# Sequence edits in a minibinder against a Mesonia lamin tail-like protein

The target is a lamin tail-like protein from Mesonia, possibly a single domain of it.

Target sequence: MKNIVVFMIFSHVFFSCTDTDERPEISYEVSFKNNTNLPLQIKGFSIYDELEYEYEISSMSSGGDFTYDSENFDGYRQRADSIVFIFPNNKGYICADRVNANNLCFNGKSPLGNDSSFSDLGNNIYEFIITQEDYDNAYTLP

Starting binder sequence: HEALRMLRILKRMVAVAQQPMSKSQLENQIAFLRQYLEENGGEDDGDDEEAEERRESKRLARETLAVLERKLAEAQ

All structures and binding effects described here are computed, not measured.

## 1. Glutamine 19 to lysine

Glutamine 19 to lysine can be regarded as a large downgrade to predicted binding. In a binder loop, Gln19 rests against target Thr140 and hydrogen-bonds to its backbone. The variant cannot be placed reliably, but a neutral amide may suit this backbone better than a charged amine. The starting design remains the incumbent.

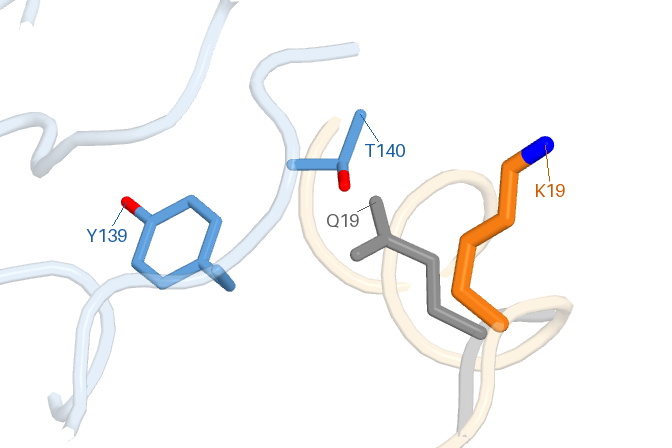
Glutamine 19 to lysine, overlaid on the earlier pose, with the old side chain gray, the new one orange, and target Tyr139 and Thr140 blue. The close-ups each come from a single predicted structure, whose polar contacts are dashed; the text counts only contacts that most of the models share.

## 2. Phenylalanine 32 to isoleucine

Checked in silico, phenylalanine 32 to isoleucine looks detrimental and is discarded. From the binder's second helix, Phe32 lies against target Val99, Ala101 and Asn103. The variant's pose is uncertain; a branched side chain plausibly covers this loop less well than a flat ring.

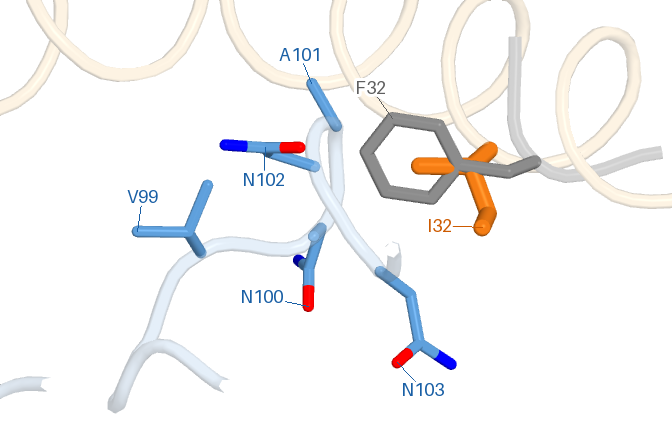
Phenylalanine 32 to isoleucine, beside target Val99 through Asn103.

## 3. Glutamine 25 to histidine

When glutamine 25 to histidine is introduced, predicted affinity falls, so glutamine stays. Binder Gln25, in the second helix, hydrogen-bonds to the backbone of target Asn137. No dependable pose emerges with histidine, whose stiffer ring may not reproduce that bond.

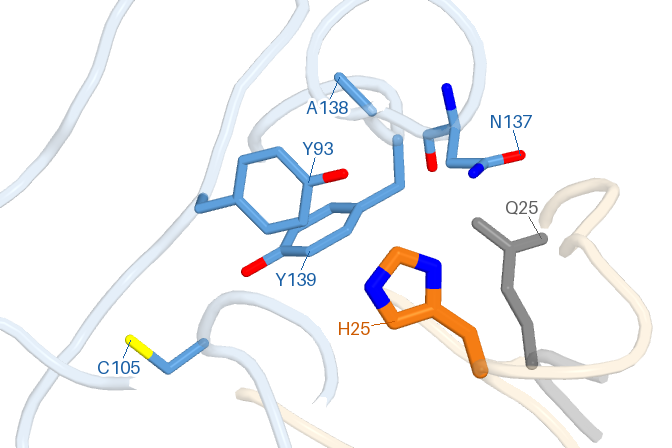
Glutamine 25 to histidine, near target Asn137, Ala138 and Tyr139.

## 4. Methionine 6 to phenylalanine

The model indicates that methionine 6 to phenylalanine weakens the interface, and the incumbent stands. Met6, in the binder's first helix, has no persistent target contact here, and the variant's placement is unresolved. The contacts do not explain the loss.

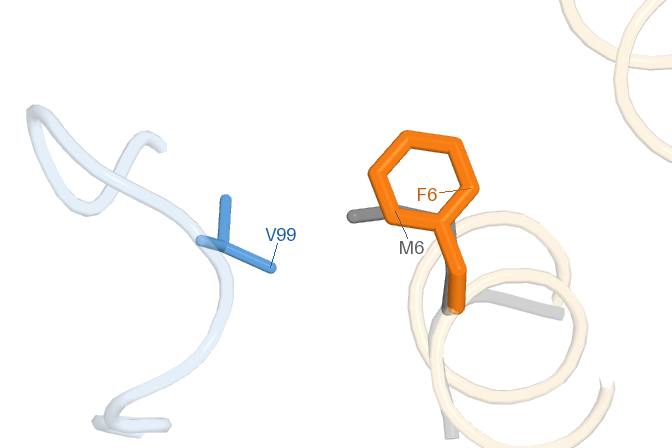
Methionine 6 to phenylalanine, near target Val99.

## 5. Arginine 8 to asparagine, isoleucine 9 to phenylalanine, arginine 12 to phenylalanine

Relative to the incumbent, this triple edit in the first helix is predicted to bind better, and it is carried forward. Binder Asn8 preserves the hydrogen bond to the backbone of target Ile47 but gives up contact with Asp49. Binder Phe9 meets target Leu104, whereas isoleucine met Val99. Binder Phe12 keeps contact with target Ile94 and adds Ser82, losing arginine's salt bridge to Asp49 and its packing against Pro142.

Elsewhere, binder Leu4 gains target Ile47 and Tyr48, and binder Arg5 also reaches Ile47, while binder Arg5, Gln19 and Gln25 lose hydrogen bonds to the target backbone. Added nonpolar burial may outweigh the polar losses, although no single edit can be credited.

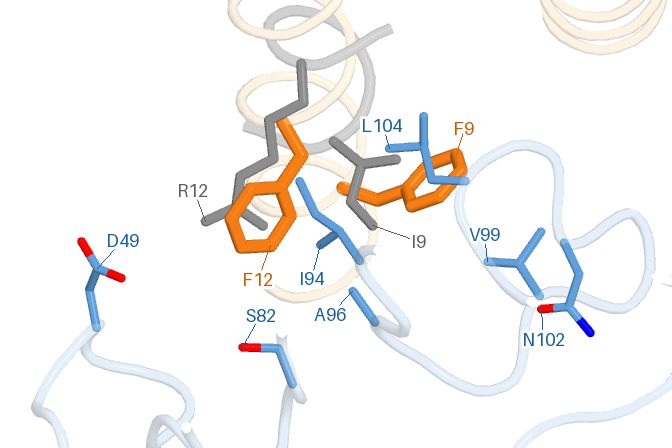
Arginine 12 to phenylalanine and isoleucine 9 to phenylalanine, among target Asp49, Ser82, Ile94, Val99 and Leu104.

## 6. Alanine 15 to leucine

Alanine 15 to leucine: predicted binding deteriorates, and alanine is retained. Either residue touches target Pro142 from the first helix. Binder Phe9 gains contact with target Asn103, but the backbone of binder Asn28 loses its hydrogen bond to that residue. The extra bulk may shift the binder unfavorably.

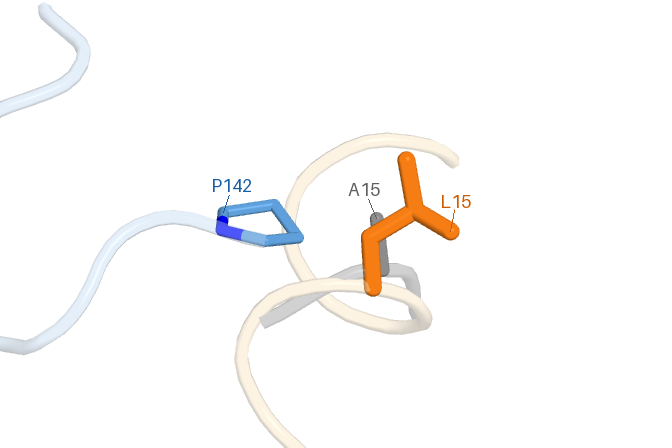
Alanine 15 to leucine, beside target Pro142.

## 7. Phenylalanine 12 to valine

Phenylalanine 12 to valine amounts to a severe downgrade in computed binding and is dropped. The incumbent's ring sits against target Ser82 and Ile94, whereas the variant has no trustworthy pose. Valine is also hydrophobic but is probably too short to reach these strands.

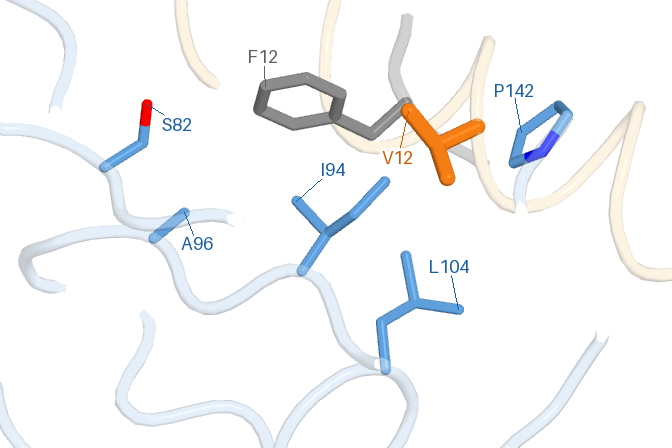
Phenylalanine 12 to valine, with target Ser82, Ile94 and Leu104.

## 8. Phenylalanine 9 to alanine

Assessed in silico, phenylalanine 9 to alanine looks like a major setback, leaving the incumbent in place. Binder Phe9 leans on target Leu104. The variant cannot be positioned with confidence, but a methyl group would presumably leave that nonpolar surface poorly covered.

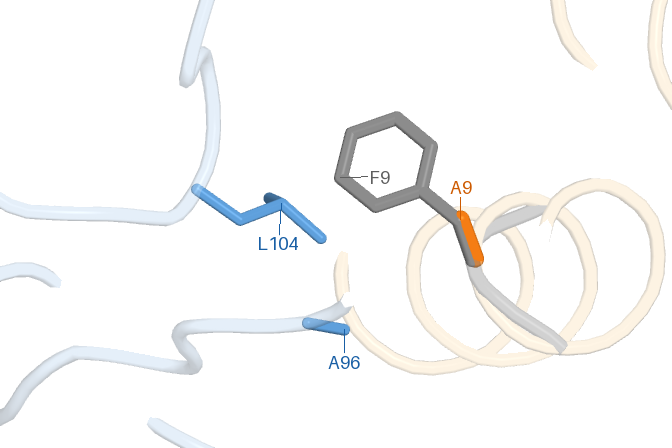
Phenylalanine 9 to alanine, overlaid on the earlier pose, with target Ala96 and Leu104.

## 9. Leucine 4 to methionine, phenylalanine 12 to leucine, glutamine 25 to histidine

When these edits enter the binder together, predicted affinity falls sharply, and none is kept. In the first helix, binder Met4 loses leucine's contacts with target Ile47 and Tyr48, while binder Leu12 retains target Ile94 but not Ser82. Binder position 25 trades a marginal contact with target Tyr139 for one with Asn137.

Binder Asn8 and Asn28 also lose hydrogen bonds, and binder Gln19 regains its bond to target Thr140 while leaving Pro142. Reduced packing is a plausible cause, but the edits' contributions cannot be separated.

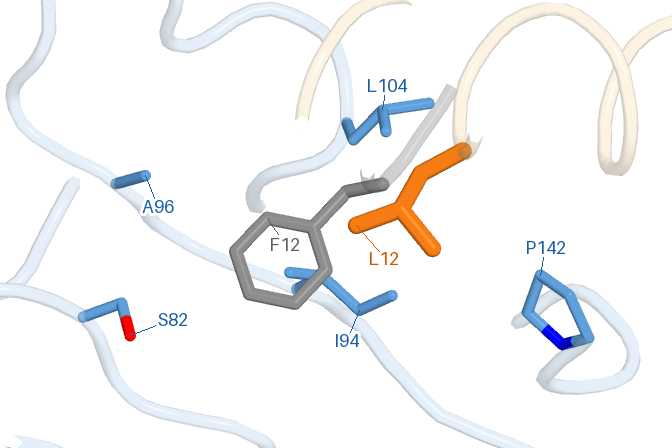
Phenylalanine 12 to leucine, with target Ser82, Ile94 and Pro142.

## 10. Phenylalanine 12 to tryptophan, glutamine 25 to valine, phenylalanine 32 to glutamine

According to the model, this combination greatly weakens the interface, so it is set aside. In the incumbent, Phe12 contacts target Ser82 and Ile94, Gln25 grazes target Tyr139, and Phe32 covers target Val99 and Ala101. Without a reliable new pose, crowding by tryptophan and loss of the Phe32 ring are only candidate explanations.

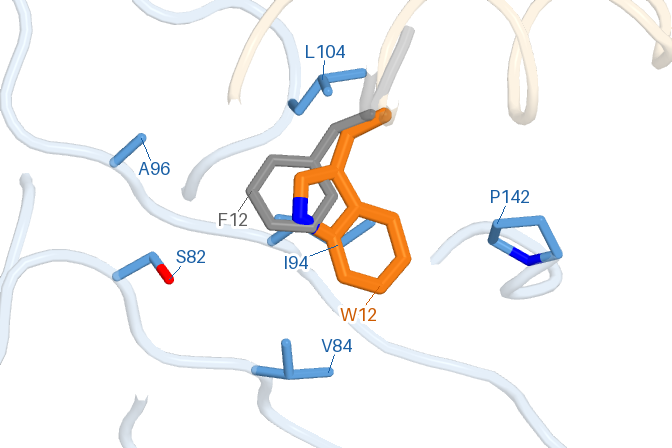
Phenylalanine 12 to tryptophan, with target Ser82, Val84 and Ile94.

## 11. Glutamine 29 to asparagine

Compared with the incumbent, glutamine 29 to asparagine is expected to bind better and is adopted. Gln29, in the binder's second helix, touches target Asn103 and hydrogen-bonds to its backbone. Binder Asn29 also hydrogen-bonds to Asn103, without the packing. Being one methylene shorter may position the amide better, with less flexibility to lose on binding.

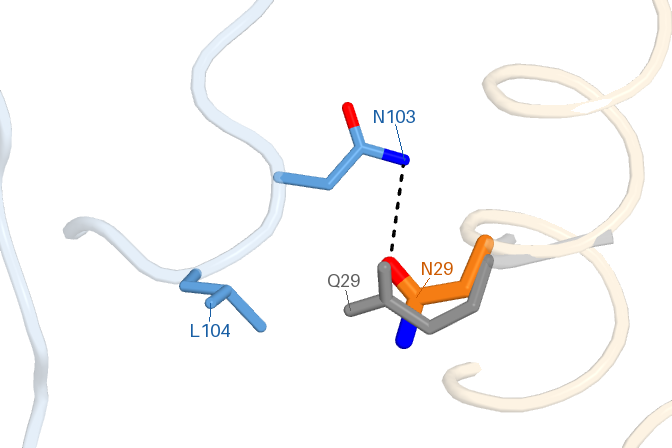
Glutamine 29 to asparagine, beside target Asn103 and Leu104.

## 12. Glutamate 39 to glutamine

Glutamate 39 to glutamine: modelled binding improves, and the variant becomes the incumbent. Neither side chain at this second-helix position contacts the target consistently. Binder Phe9, Pro20 and Met21 gain contacts with target Asn103, Thr140 and Tyr139, respectively, while binder Val16 leaves target Pro142. Removing a negative charge may ease approach to an overall acidic target, but no direct contact explains the gain.

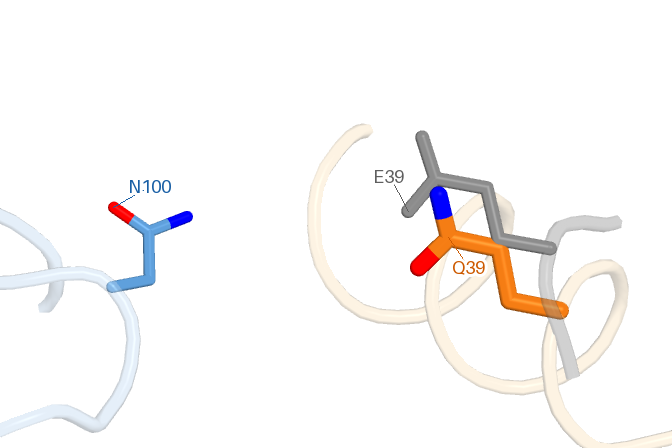
Glutamate 39 to glutamine, with target Asn100.

## 13. Serine 24 to lysine

Serine 24 to lysine can be read as a downgrade to predicted binding, and serine stays. Neither residue engages the target steadily from this site in the second helix. Binder Phe9 and Pro20 lose their new contacts with target Asn103 and Thr140, suggesting an indirect effect whose cause is unclear.

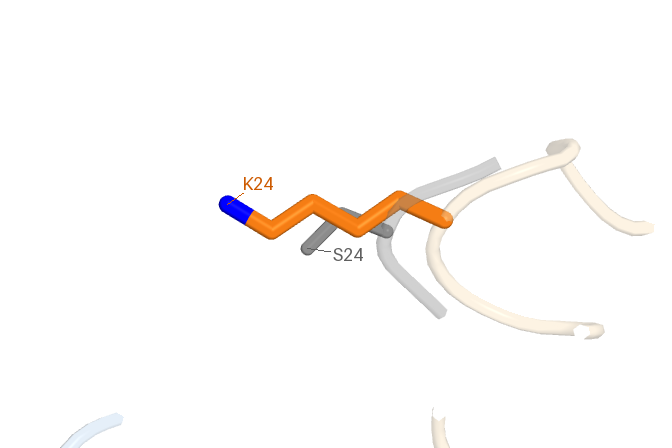
Serine 24 to lysine, with no target residue near enough to draw.

## 14. Phenylalanine 32 to tryptophan

Examined in silico, phenylalanine 32 to tryptophan looks about neutral, and the incumbent is retained. Binder Phe32 now lies over target Val99, Asn100 and Asn103; tryptophan instead touches Ala101 and Asn103 and hydrogen-bonds to the Asn100 backbone. Binder Met13 gains target Asn103, while binder Leu4 and Gln19 lose target Ile47 and Leu141, respectively. These gains and losses appear to cancel.

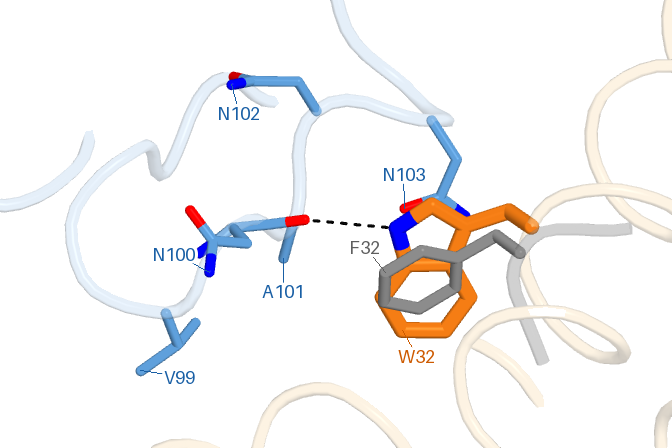
Phenylalanine 32 to tryptophan, beside target Val99 through Asn103.

## 15. Histidine 1 to leucine, proline 20 to alanine, phenylalanine 32 to glutamine

With these edits in the binder, computed affinity drops steeply, and all are discarded. The binder's loop residues His1 and Pro20 contact target Ile47 and Thr140, respectively, in the incumbent, and its Phe32 covers the target's Val99 loop. The variant yields no credible pose. Losing the ring may contribute, as variant 2 suggests, but that edit is not isolated here.

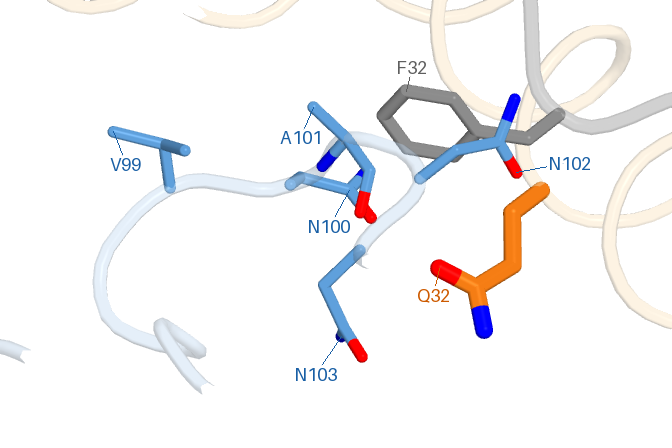
Phenylalanine 32 to glutamine, beside target Val99 through Asn103.

## 16. Arginine 5 to tyrosine, asparagine 8 to leucine, methionine 13 to phenylalanine

The model finds that these first-helix edits weaken the interface severely, so the incumbent stands. Binder Arg5 touches target Ile47 and forms a salt bridge with Asp81, despite lying near the like-charged target Arg98. Binder Asn8 bonds to the Ile47 backbone, and binder Met13 contacts target Leu104. The new pose is uncertain, but tyrosine cannot supply the positive charge, nor leucine the side-chain hydrogen bond. Either loss, or crowding by phenylalanine, could contribute.

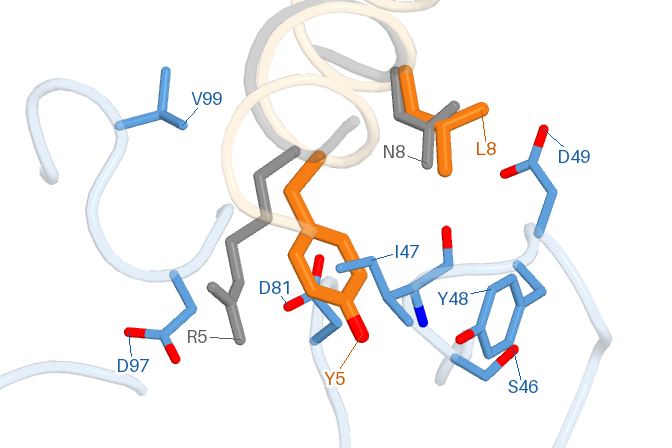
Arginine 5 to tyrosine and asparagine 8 to leucine, overlaid on the earlier pose, with target Ile47, Asp49 and Asp81.

## Final design

The best design comes from variant 12 and is predicted to bind far better than the start. It carries arginine 8 to asparagine, isoleucine 9 to phenylalanine, arginine 12 to phenylalanine, glutamine 29 to asparagine and glutamate 39 to glutamine. Its interface is modelled with confidence.

Final binder sequence: HEALRMLNFLKFMVAVAQQPMSKSQLENNIAFLRQYLEQNGGEDDGDDEEAEERRESKRLARETLAVLERKLAEAQ

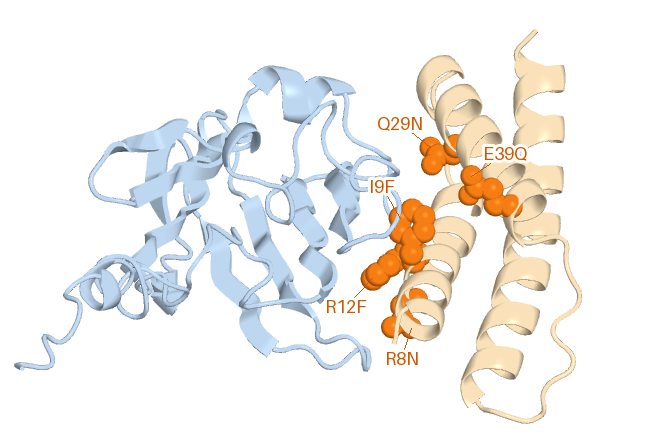
The final complex, with the target pale blue, the binder pale orange and side chains that differ from the start as orange spheres.

## What the target asks of a binder

The predictions favor phenylalanine at binder positions 9 and 12. In the final model, the former contacts target Ala96, Val99, Asn103 and Leu104, and the latter target Val84 and Ile94. Binder position 32 also favors an aromatic ring, either phenylalanine or tryptophan, over the target's Val99 loop.

Around this core, the predictions favor neutral amides: binder Gln19 against target Thr140 through Pro142, binder Gln25 bonding to the backbone of target Asn137 and Ala138, and binder Asn29 bonding to target Asn103 and Tyr139. Glutamine is also preferred to glutamate at binder position 39. Binder Leu4, Arg5 and Asn8 gather around target Ile47, with the arginine paired to target Asp81, although they are tested only in combined edits.

The predictions argue most strongly against small side chains at binder positions 9 and 12 and lysine at 19. They also disfavor isoleucine at 32, histidine at 25 and the bulkier replacements tried at 6, 15 and 24.